The target is a putative helicase from a viral metagenome, possibly just one domain of it.

Target sequence: MRGIVVSPRAYKPTQMPRMWDEEMAVNHSIEAEEGVLGCLLLDWMQAEPEKVTRVMVSLKPKHFYREKNRWVYDACQALYKGGHPIDQVTVTHELEKQGKLEAVGGAAYLSHILSISTVPLNVEHYARIIRDCYNERRNGH

Starting binder, a 90-residue minibinder: MSERKEREARRMLREVEERQRDRLSPEDMAAFRRVFEDLFALAAAGDAAPPEERLRVFAEAQRLIRRLRRRYGRANVQDLAEVFKFLARA

Predicted structure:
């Protein structure tokens, strides 16, 4: 994937910092990726089933920019499709079964994601950001 | 599911029913018990349970816990959620 999304730089305002253009042209968000994963890992009993279903249907592993996040999300999808709960324990076992646990940085990576997760109600918002960034990287549909 | 886990799940159910006797309505307690039995059956079936059935039961459990949290307060029904989580991890 190319780095920075090529977007129209229609103007250069006299007083506006250059980061306005870069902020509007974001082609990935690690915060959103960790946010979705944290929401899924935190406590599946807290999740609203309809929201989880909408996320699992619309968000694919390929949408994630960071490879280890793709693998974690793929494990979440495998568990969901098999009708199993999604949490730190089950995802760790699924990653181990798939041979990916060490590659994502072990269980410590999942603990990191959980340690920064504070807002499970935002899962659909984060998922939208991830998809939008993916679409910008693909330069359209 | 092991015989030991079955006994522990039943013990957890009895303890929660006792703690919640004066809080939960009879209708809510009956609803909790029905979902408990469904989760228990999934745990006993293990991998033999169809994924579609597992998803249906988990969704029922999630919806019930959310409703109970709204009605009684999150802290007051956390023990109910822990029983469901114990069974779901079969």
């Amino acid at each position: 994937m190319r780095g920075i999304v090529v977007s129209p730089r229609a103007y250069k305002p006299t007083q506006m910092p250059r980061m306005w253009d870069e902020e509007m042209a974001v082609n990935h968000s690690i915060e959103a990726e960790e946010g979705v994963l944290g929401c899924l890992l935190l406590d599946w009993m807290q999740a609203e089933p309809e929201k989880v279903t909408r996320v699992m249907v619309s968000l694919k592993p390929k949408h994630f920019y960071r490879e280890k996040n793709r693998w974690v999300y793929d494990a979440c999808q495998a568990l969901y499709k098999g009708g199993h709960p999604i949490d730190q324990v089950t995802v760790t076992h699924e990653l181990e079964k798939q041979g990916k646990l060490e590659a994502v940085g072990g269980a410590a990576y999942l603990s990191h994601i959980l340690s920064i997760s504070t807002v499970p109600l935002n899962v659909e918002h984060y998922a939208r950001i991830i998809r939008d960034c993916y679409n910008e990287r693909r330069n359209g549909h | 599911m092991s015989e030991r886990k079955e006994r522990e799940a039943r013990r957890m159910l009895r303890e929660v029913e006792e703690r919640q006797r004066d809080r939960l309505s009879p209708e809510d307690m009956a609803a909790f018990r029905r979902v408990f039995e469904d989760l228990f059956a999934l745990a006993a079936a293990g991998d033999a349970a169809p994924p579609e059935e597992r998803l249906r039961v988990f969704a029922e459990a999630q919806r019930l816990i959310r409703r109970l949290r709204r009605r009684y307060g999150r802290a007051n029904v956390q023990d109910l959620a822990e029983v469901f989580k114990f069974l779901a991890r079969a």

All structures and effects described here come from computational prediction, and none has been measured.

Round 1 tries F58A/Q62K, in the binder's helix 3. What the pair does, basically, is reduce predicted binding. It removes an aromatic ring and adds a positive charge, but neither the mutant nor the starting design can be placed reliably on the target, so there are no contacts to explain the drop. The starting design remains the parent.

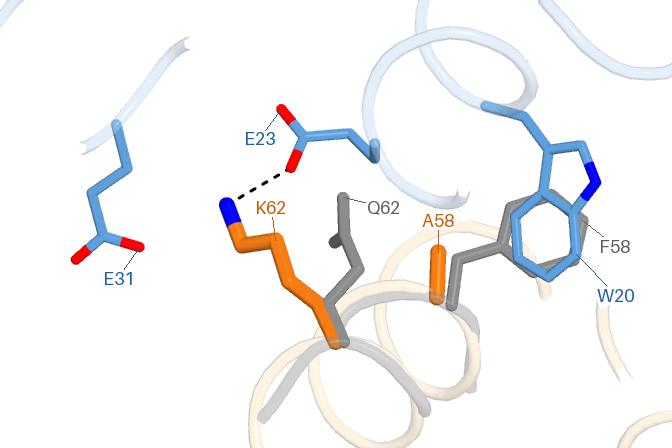
F58A/Q62K near target W20, E23 and E31, with the old binder laid onto the new pose; old side chains are gray, new ones orange and target residues blue. The close-ups each come from a single predicted structure, whose polar contacts are dashed; the description keeps to bonds found in a majority of the models.

If we introduce Q62L alone in round 2, what we see is looser predicted binding. The position of the binder is still uncertain with this hydrophobic side chain, so the result says little about what residue 62 touches. The parent is unchanged.

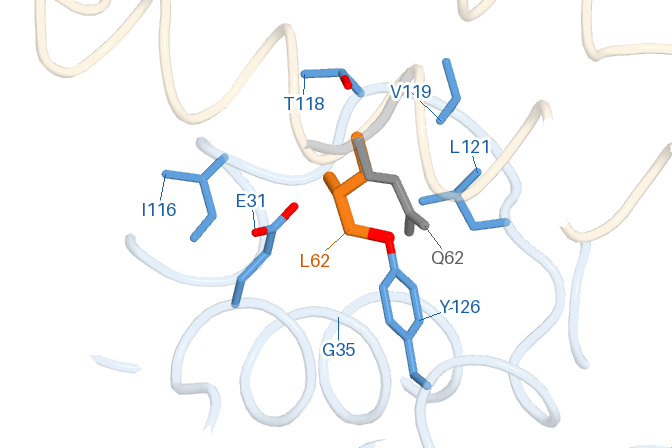
Q62L with the old binder laid onto the new pose, near target residues including E31, I116, V119 and Y126.

In round 3, A59Q in helix 3 greatly strengthens predicted binding, and the binder now has a well-defined pose. Q59 rests against target P49 and hydrogen-bonds to target T53. Glutamine has the reach and the polar tip that alanine lacks, which probably help fix the helix at this site. This design becomes the parent.

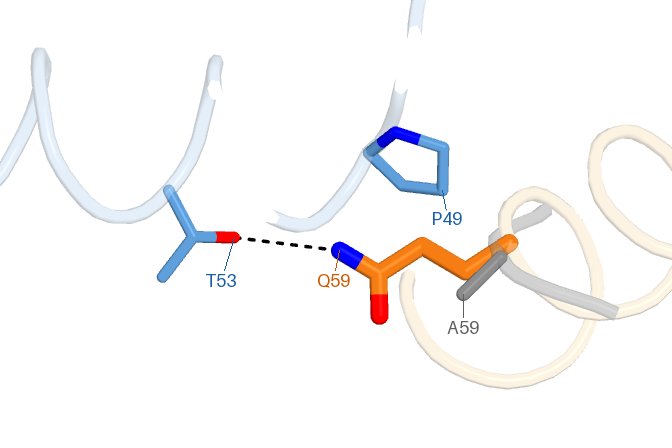
A59Q with target P49 and T53.

What F58Y does in round 4, basically, is reduce predicted binding. Binder F58 lies against target W44, G83, H84 and P85, and tyrosine touches the same residues. The added hydroxyl finds no hydrogen-bond partner on the target, but the contacts offer no clear cause for the loss. The parent keeps F58.

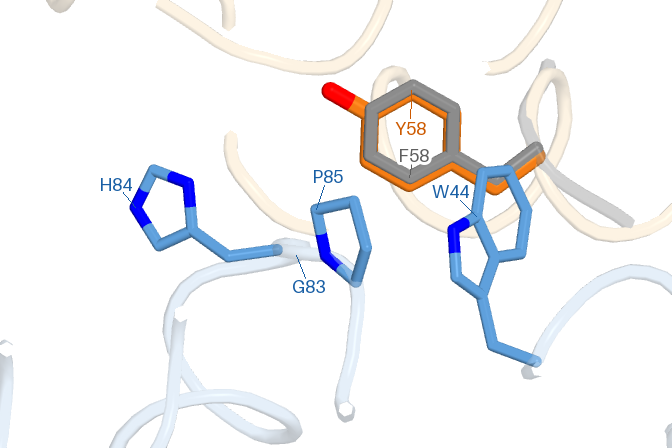
F58Y with target W44, G83, H84 and P85.

If we introduce L55F/V83A in round 5, the prediction is looser binding. In helix 3, L55 leans on target Y80, and the larger phenylalanine also reaches target G83. Binder position 83, in helix 4, has no consistent target contact as either residue. Meanwhile, the hydrogen bond from binder Q59 to target T53 disappears. That may outweigh the extra packing, though either mutation could be responsible. Both are dropped.

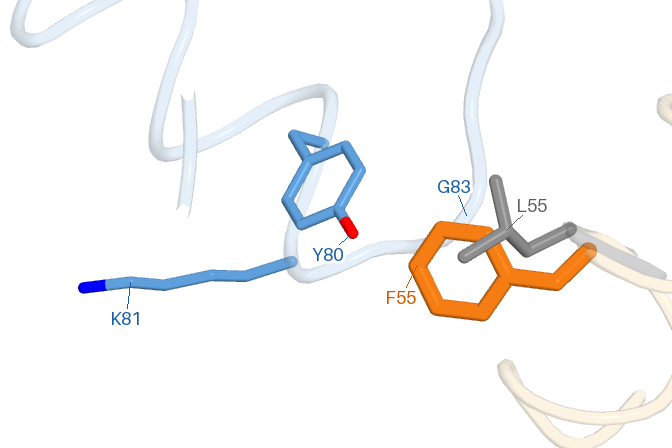
L55F with target Y80, K81 and G83.

In round 6, Q62N/R66K in helix 3 greatly weakens predicted binding, and the pose becomes unreliable again. In the parent, Q62 hydrogen-bonds to the backbone of target W44 and nestles against W44 and P49, while binder R66 forms a salt bridge with target E48. Both replacements keep the general chemistry but have less reach, which may matter here. Their effects cannot be separated, and neither is kept.

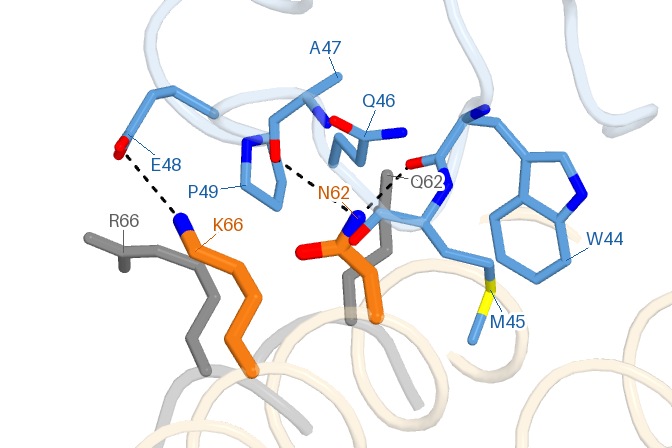
Q62N/R66K with the target stretch from W44 to P49.

Round 7 tries A88M in helix 4, and what it does is reduce predicted binding. A88 already touches target W44. Methionine keeps that contact and extends to target P85, so no lost contact accounts for the result. The space beside W44 may simply suit a small side chain, and the parent keeps its alanine.

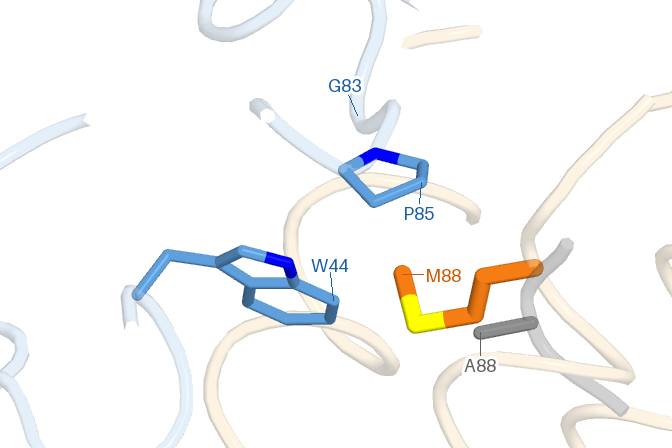
A88M with target W44, G83 and P85.

If we introduce L55R in round 8, we see much tighter predicted binding. Like leucine, arginine lies against target Y80, but it also hydrogen-bonds to the backbone of target Y80 and K81. These residues sit at the end of a helix, where free carbonyls are natural partners for a positively charged donor, a likely source of the gain. Elsewhere, binder R69 gains a hydrogen bond to the backbone of target M45, and binder F58 loses touch with target G83. R55 joins Q59 in the new parent.

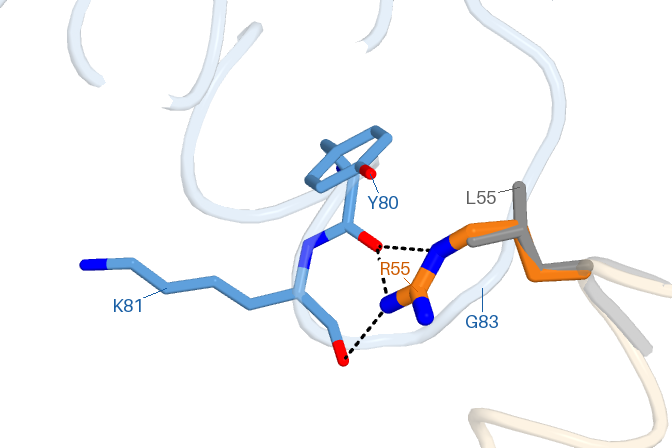
L55R with target Y80, K81 and G83.

In round 9, F58Y/I65M in helix 3 strengthens predicted binding. Y58 stays against target W44 and P85 but gives up the contact F58 had with H84. M65 touches target M45, as isoleucine did, and binder R66 no longer leans on target E48. The flexible methionine may fit M45 better. However, I65M is not tested alone, and F58Y was unfavorable by itself in a different parent, so the gain can only be assigned to the pair. Both mutations are carried forward.

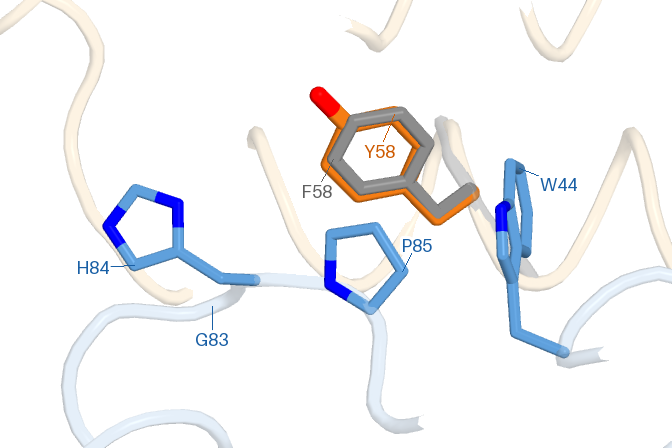
F58Y with target W44, G83, H84 and P85.

What A81Y in helix 4 does in round 10 is sharply reduce predicted binding. Binder A81 only grazes target M45, whereas tyrosine presses against D43 and M45 and hydrogen-bonds to D43. Binder Q62 also gains contact with M45, but binder R69 loses its hydrogen bond to that residue's backbone. The ring plausibly crowds this patch at a cost greater than its new contacts repay. The parent stands.

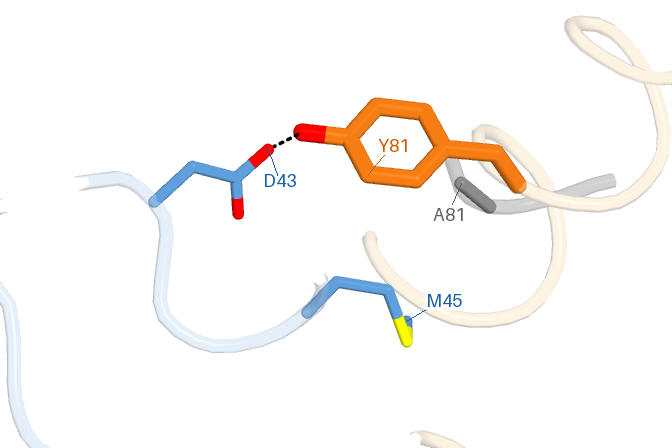
A81Y with target D43 and M45.

If we introduce R74E in helix 4 in round 11, predicted binding holds about steady. Arginine and glutamate both hydrogen-bond to target Q46, whose amide can act as donor or acceptor, and this may be why the charge reversal is tolerated. Binder R66 also picks up a salt bridge with target E48. With no clear gain, the parent keeps R74.

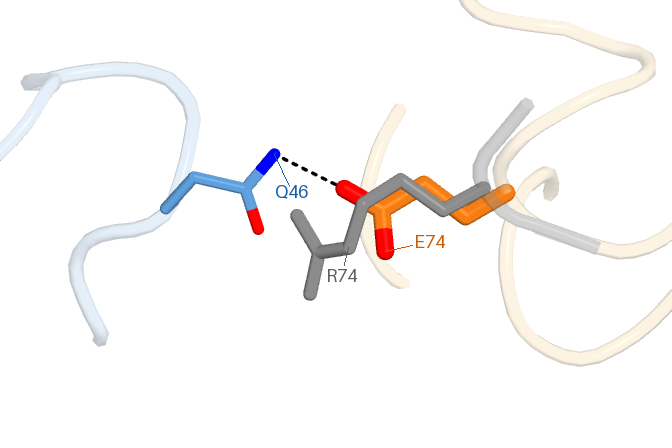
R74E with target Q46.

Round 12 returns to Q62L, which in the current parent greatly weakens predicted binding. Leucine touches target M45 and P49 but cannot make glutamine's hydrogen bond to the W44 backbone. The binder shifts, with R55 losing its packing against target Y80, and Q59 and R63 theirs against target P49. This suggests that Q62 helps hold the whole helix in register, and it stays.

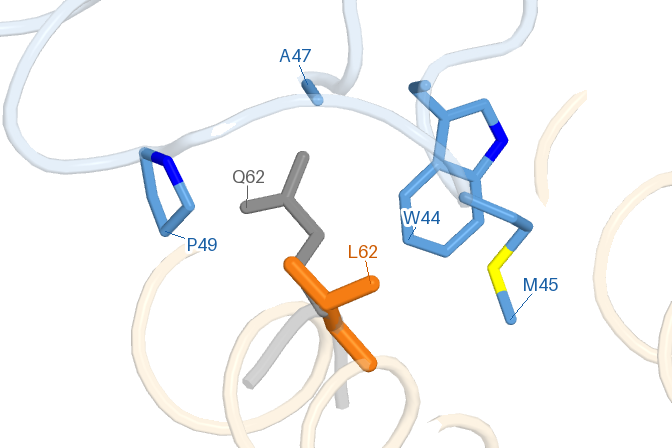
Q62L with target W44, M45, A47 and P49.

What R55K/Q59R does in round 13, basically, is cut predicted binding by a large margin. K55 reproduces the contacts R55 makes in this parent, hydrogen-bonding to the backbone of target Y80 and lying against Y80 and G83. R59 still touches target P49 but lacks the hydrogen bond to T53. Binder R63 also leaves P49, and both R63 and R66 lose their salt bridges with target E50. The visible damage is nearer position 59, although neither mutation is isolated. The pair is discarded.

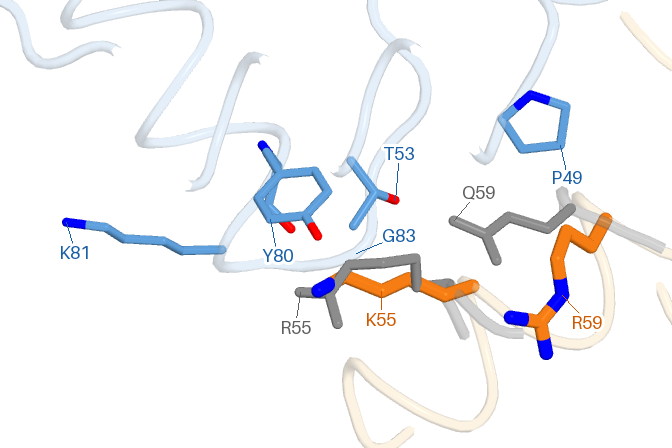
R55K/Q59R with target P49, T53, Y80, K81 and G83.

If we introduce Y58N/Q59K in round 14, the prediction is much looser binding. N58 still touches target W44 and adds a hydrogen bond to the backbone of target G83, but loses the contact the ring had with P85. K59 preserves the contacts with target P49 and T53. Binder R63 comes off P49, while binder R89 gains a salt bridge with target D87 and a contact with V89. Losing the aromatic ring is a plausible cause, but the lysine may contribute too. Neither mutation is kept.

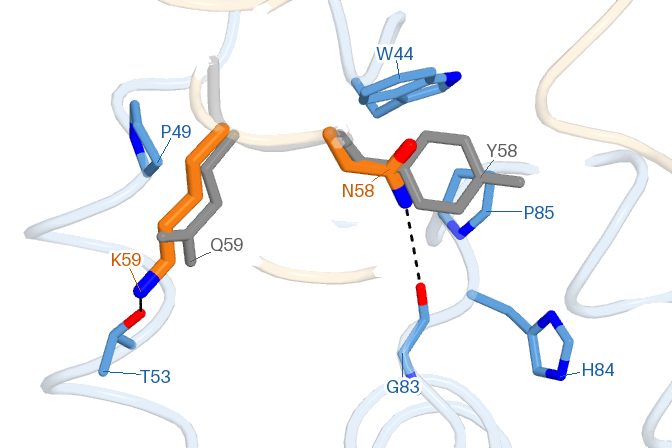
Y58N/Q59K with target W44, P49, T53, G83, H84 and P85.

In round 15, A81G in the binder leaves predicted binding about as it is. Glycine, like alanine, only brushes target M45. Taken with A81Y, this suggests that the position contributes little and mainly needs to stay out of the way. The parent retains A81.

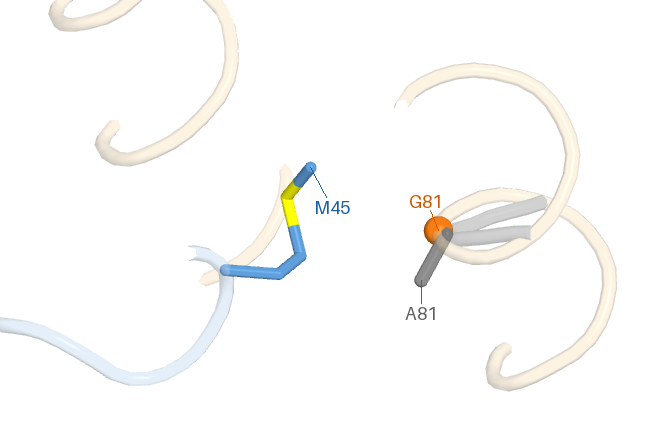
A81G with target M45.

What P51R does in round 16 is greatly reduce predicted binding. P51, at the start of helix 3, sits against target G82, and so does the arginine, so the contacts do not explain the drop. Proline often suits the first turn of a helix, and its rigidity may be what is missed. P51 stays.

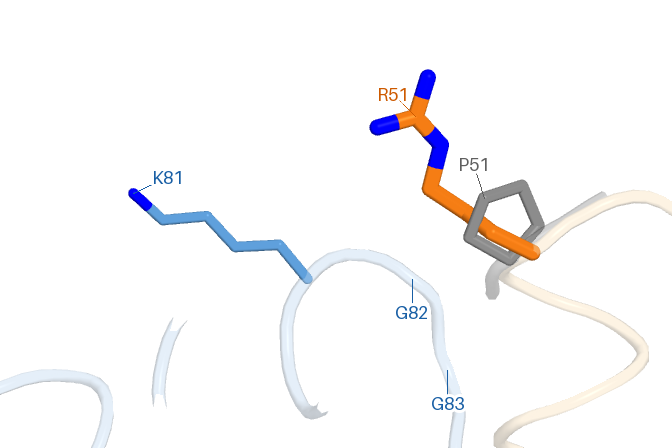
P51R with target K81, G82 and G83.

If we introduce P51K/R74A in round 17, we see looser predicted binding. K51 only skims target K81, G82 and G83, where proline rested firmly on G82. A74 cannot hydrogen-bond to target Q46 and has no lasting target contact, and binder R55 loses its packing against target Y80. The result fits a preference for proline at 51, but the lost hydrogen bond could also matter. The parent is unchanged.

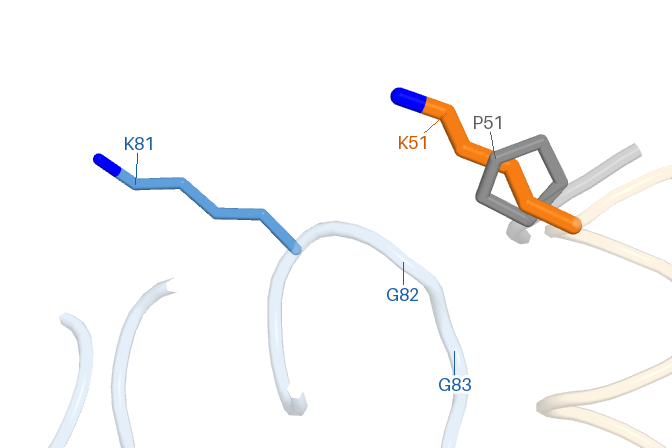
P51K with target K81, G82 and G83.

In round 18, Q62Y greatly weakens predicted binding. Tyrosine spreads across target M45, Q46, A47, E48 and P49, and binder A61 comes into contact with target W44. However, the hydrogen bond from position 62 to the W44 backbone is gone, as are the contact of binder R63 with P49 and the salt bridge of binder R66 with E50. As with leucine, hydrophobic contact does not seem to replace a well-placed amide. Q62 is retained.

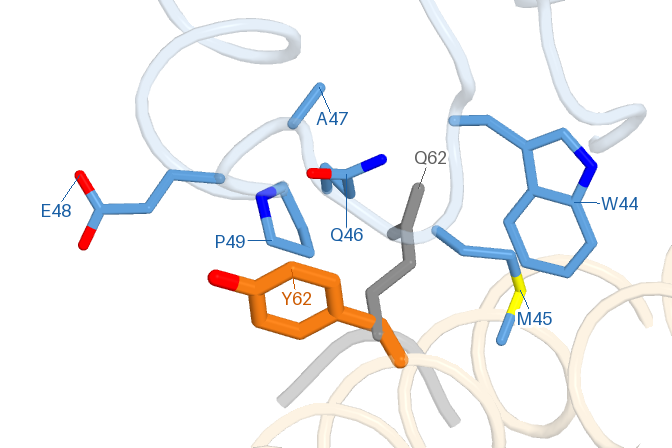
Q62Y with the target stretch from W44 to P49.

The best design overall is the parent from round 9, carrying L55R/F58Y/A59Q/I65M. It has a confidently modelled interface and far better predicted binding than the start.

Final sequence: MSERKEREARRMLREVEERQRDRLSPEDMAAFRRVFEDLFALAAAGDAAPPEERRRVYQEAQRLMRRLRRRYGRANVQDLAEVFKFLARA

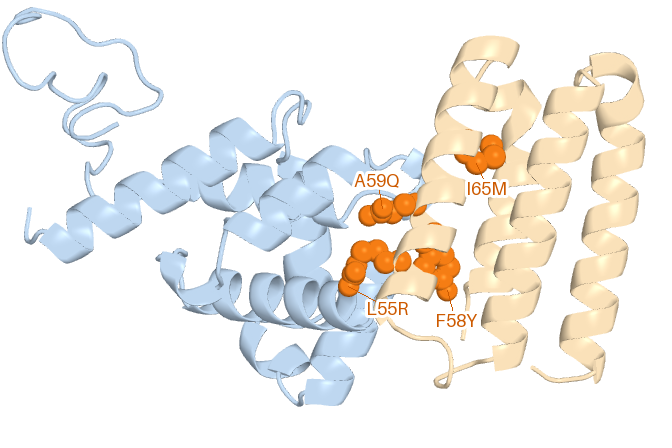
The whole final complex, with the target in pale blue, the binder in pale orange and the side chains that differ from the start as orange spheres.

On this target, the predictions favor a binder that lays one helix across two patches, D43 to T53 and Y80 to P85, and combines hydrogen bonds to the target backbone with hydrophobic packing. In helix 3, the best-supported choices are glutamine at 59 for target P49 and T53, glutamine at 62 for the W44 backbone, and arginine at 55 for the Y80 backbone. They also favor proline at 51 against target G82 and, with less direct evidence, an aromatic ring at 58 against W44 and P85, accompanied by methionine at 65 against M45.

Binder arginines support this core in the model: R54 and R69 bond to the backbone of target G82 and M45 respectively, and R63 and R66 pair with target E50. From helix 4, F84 touches target M45, and K85 pairs with D43 while lying against W44 and M45. Position 74 meets target Q46 and accepts either arginine or glutamate, while 81 and 88 do best with small side chains.

The predictions argue against replacing Q62 with a hydrophobic residue, putting long basic side chains at 51, and adding bulk at 81 or 88. They also warn against changes that gain local contacts while disturbing the polar links to target W44, M45, E50 or T53.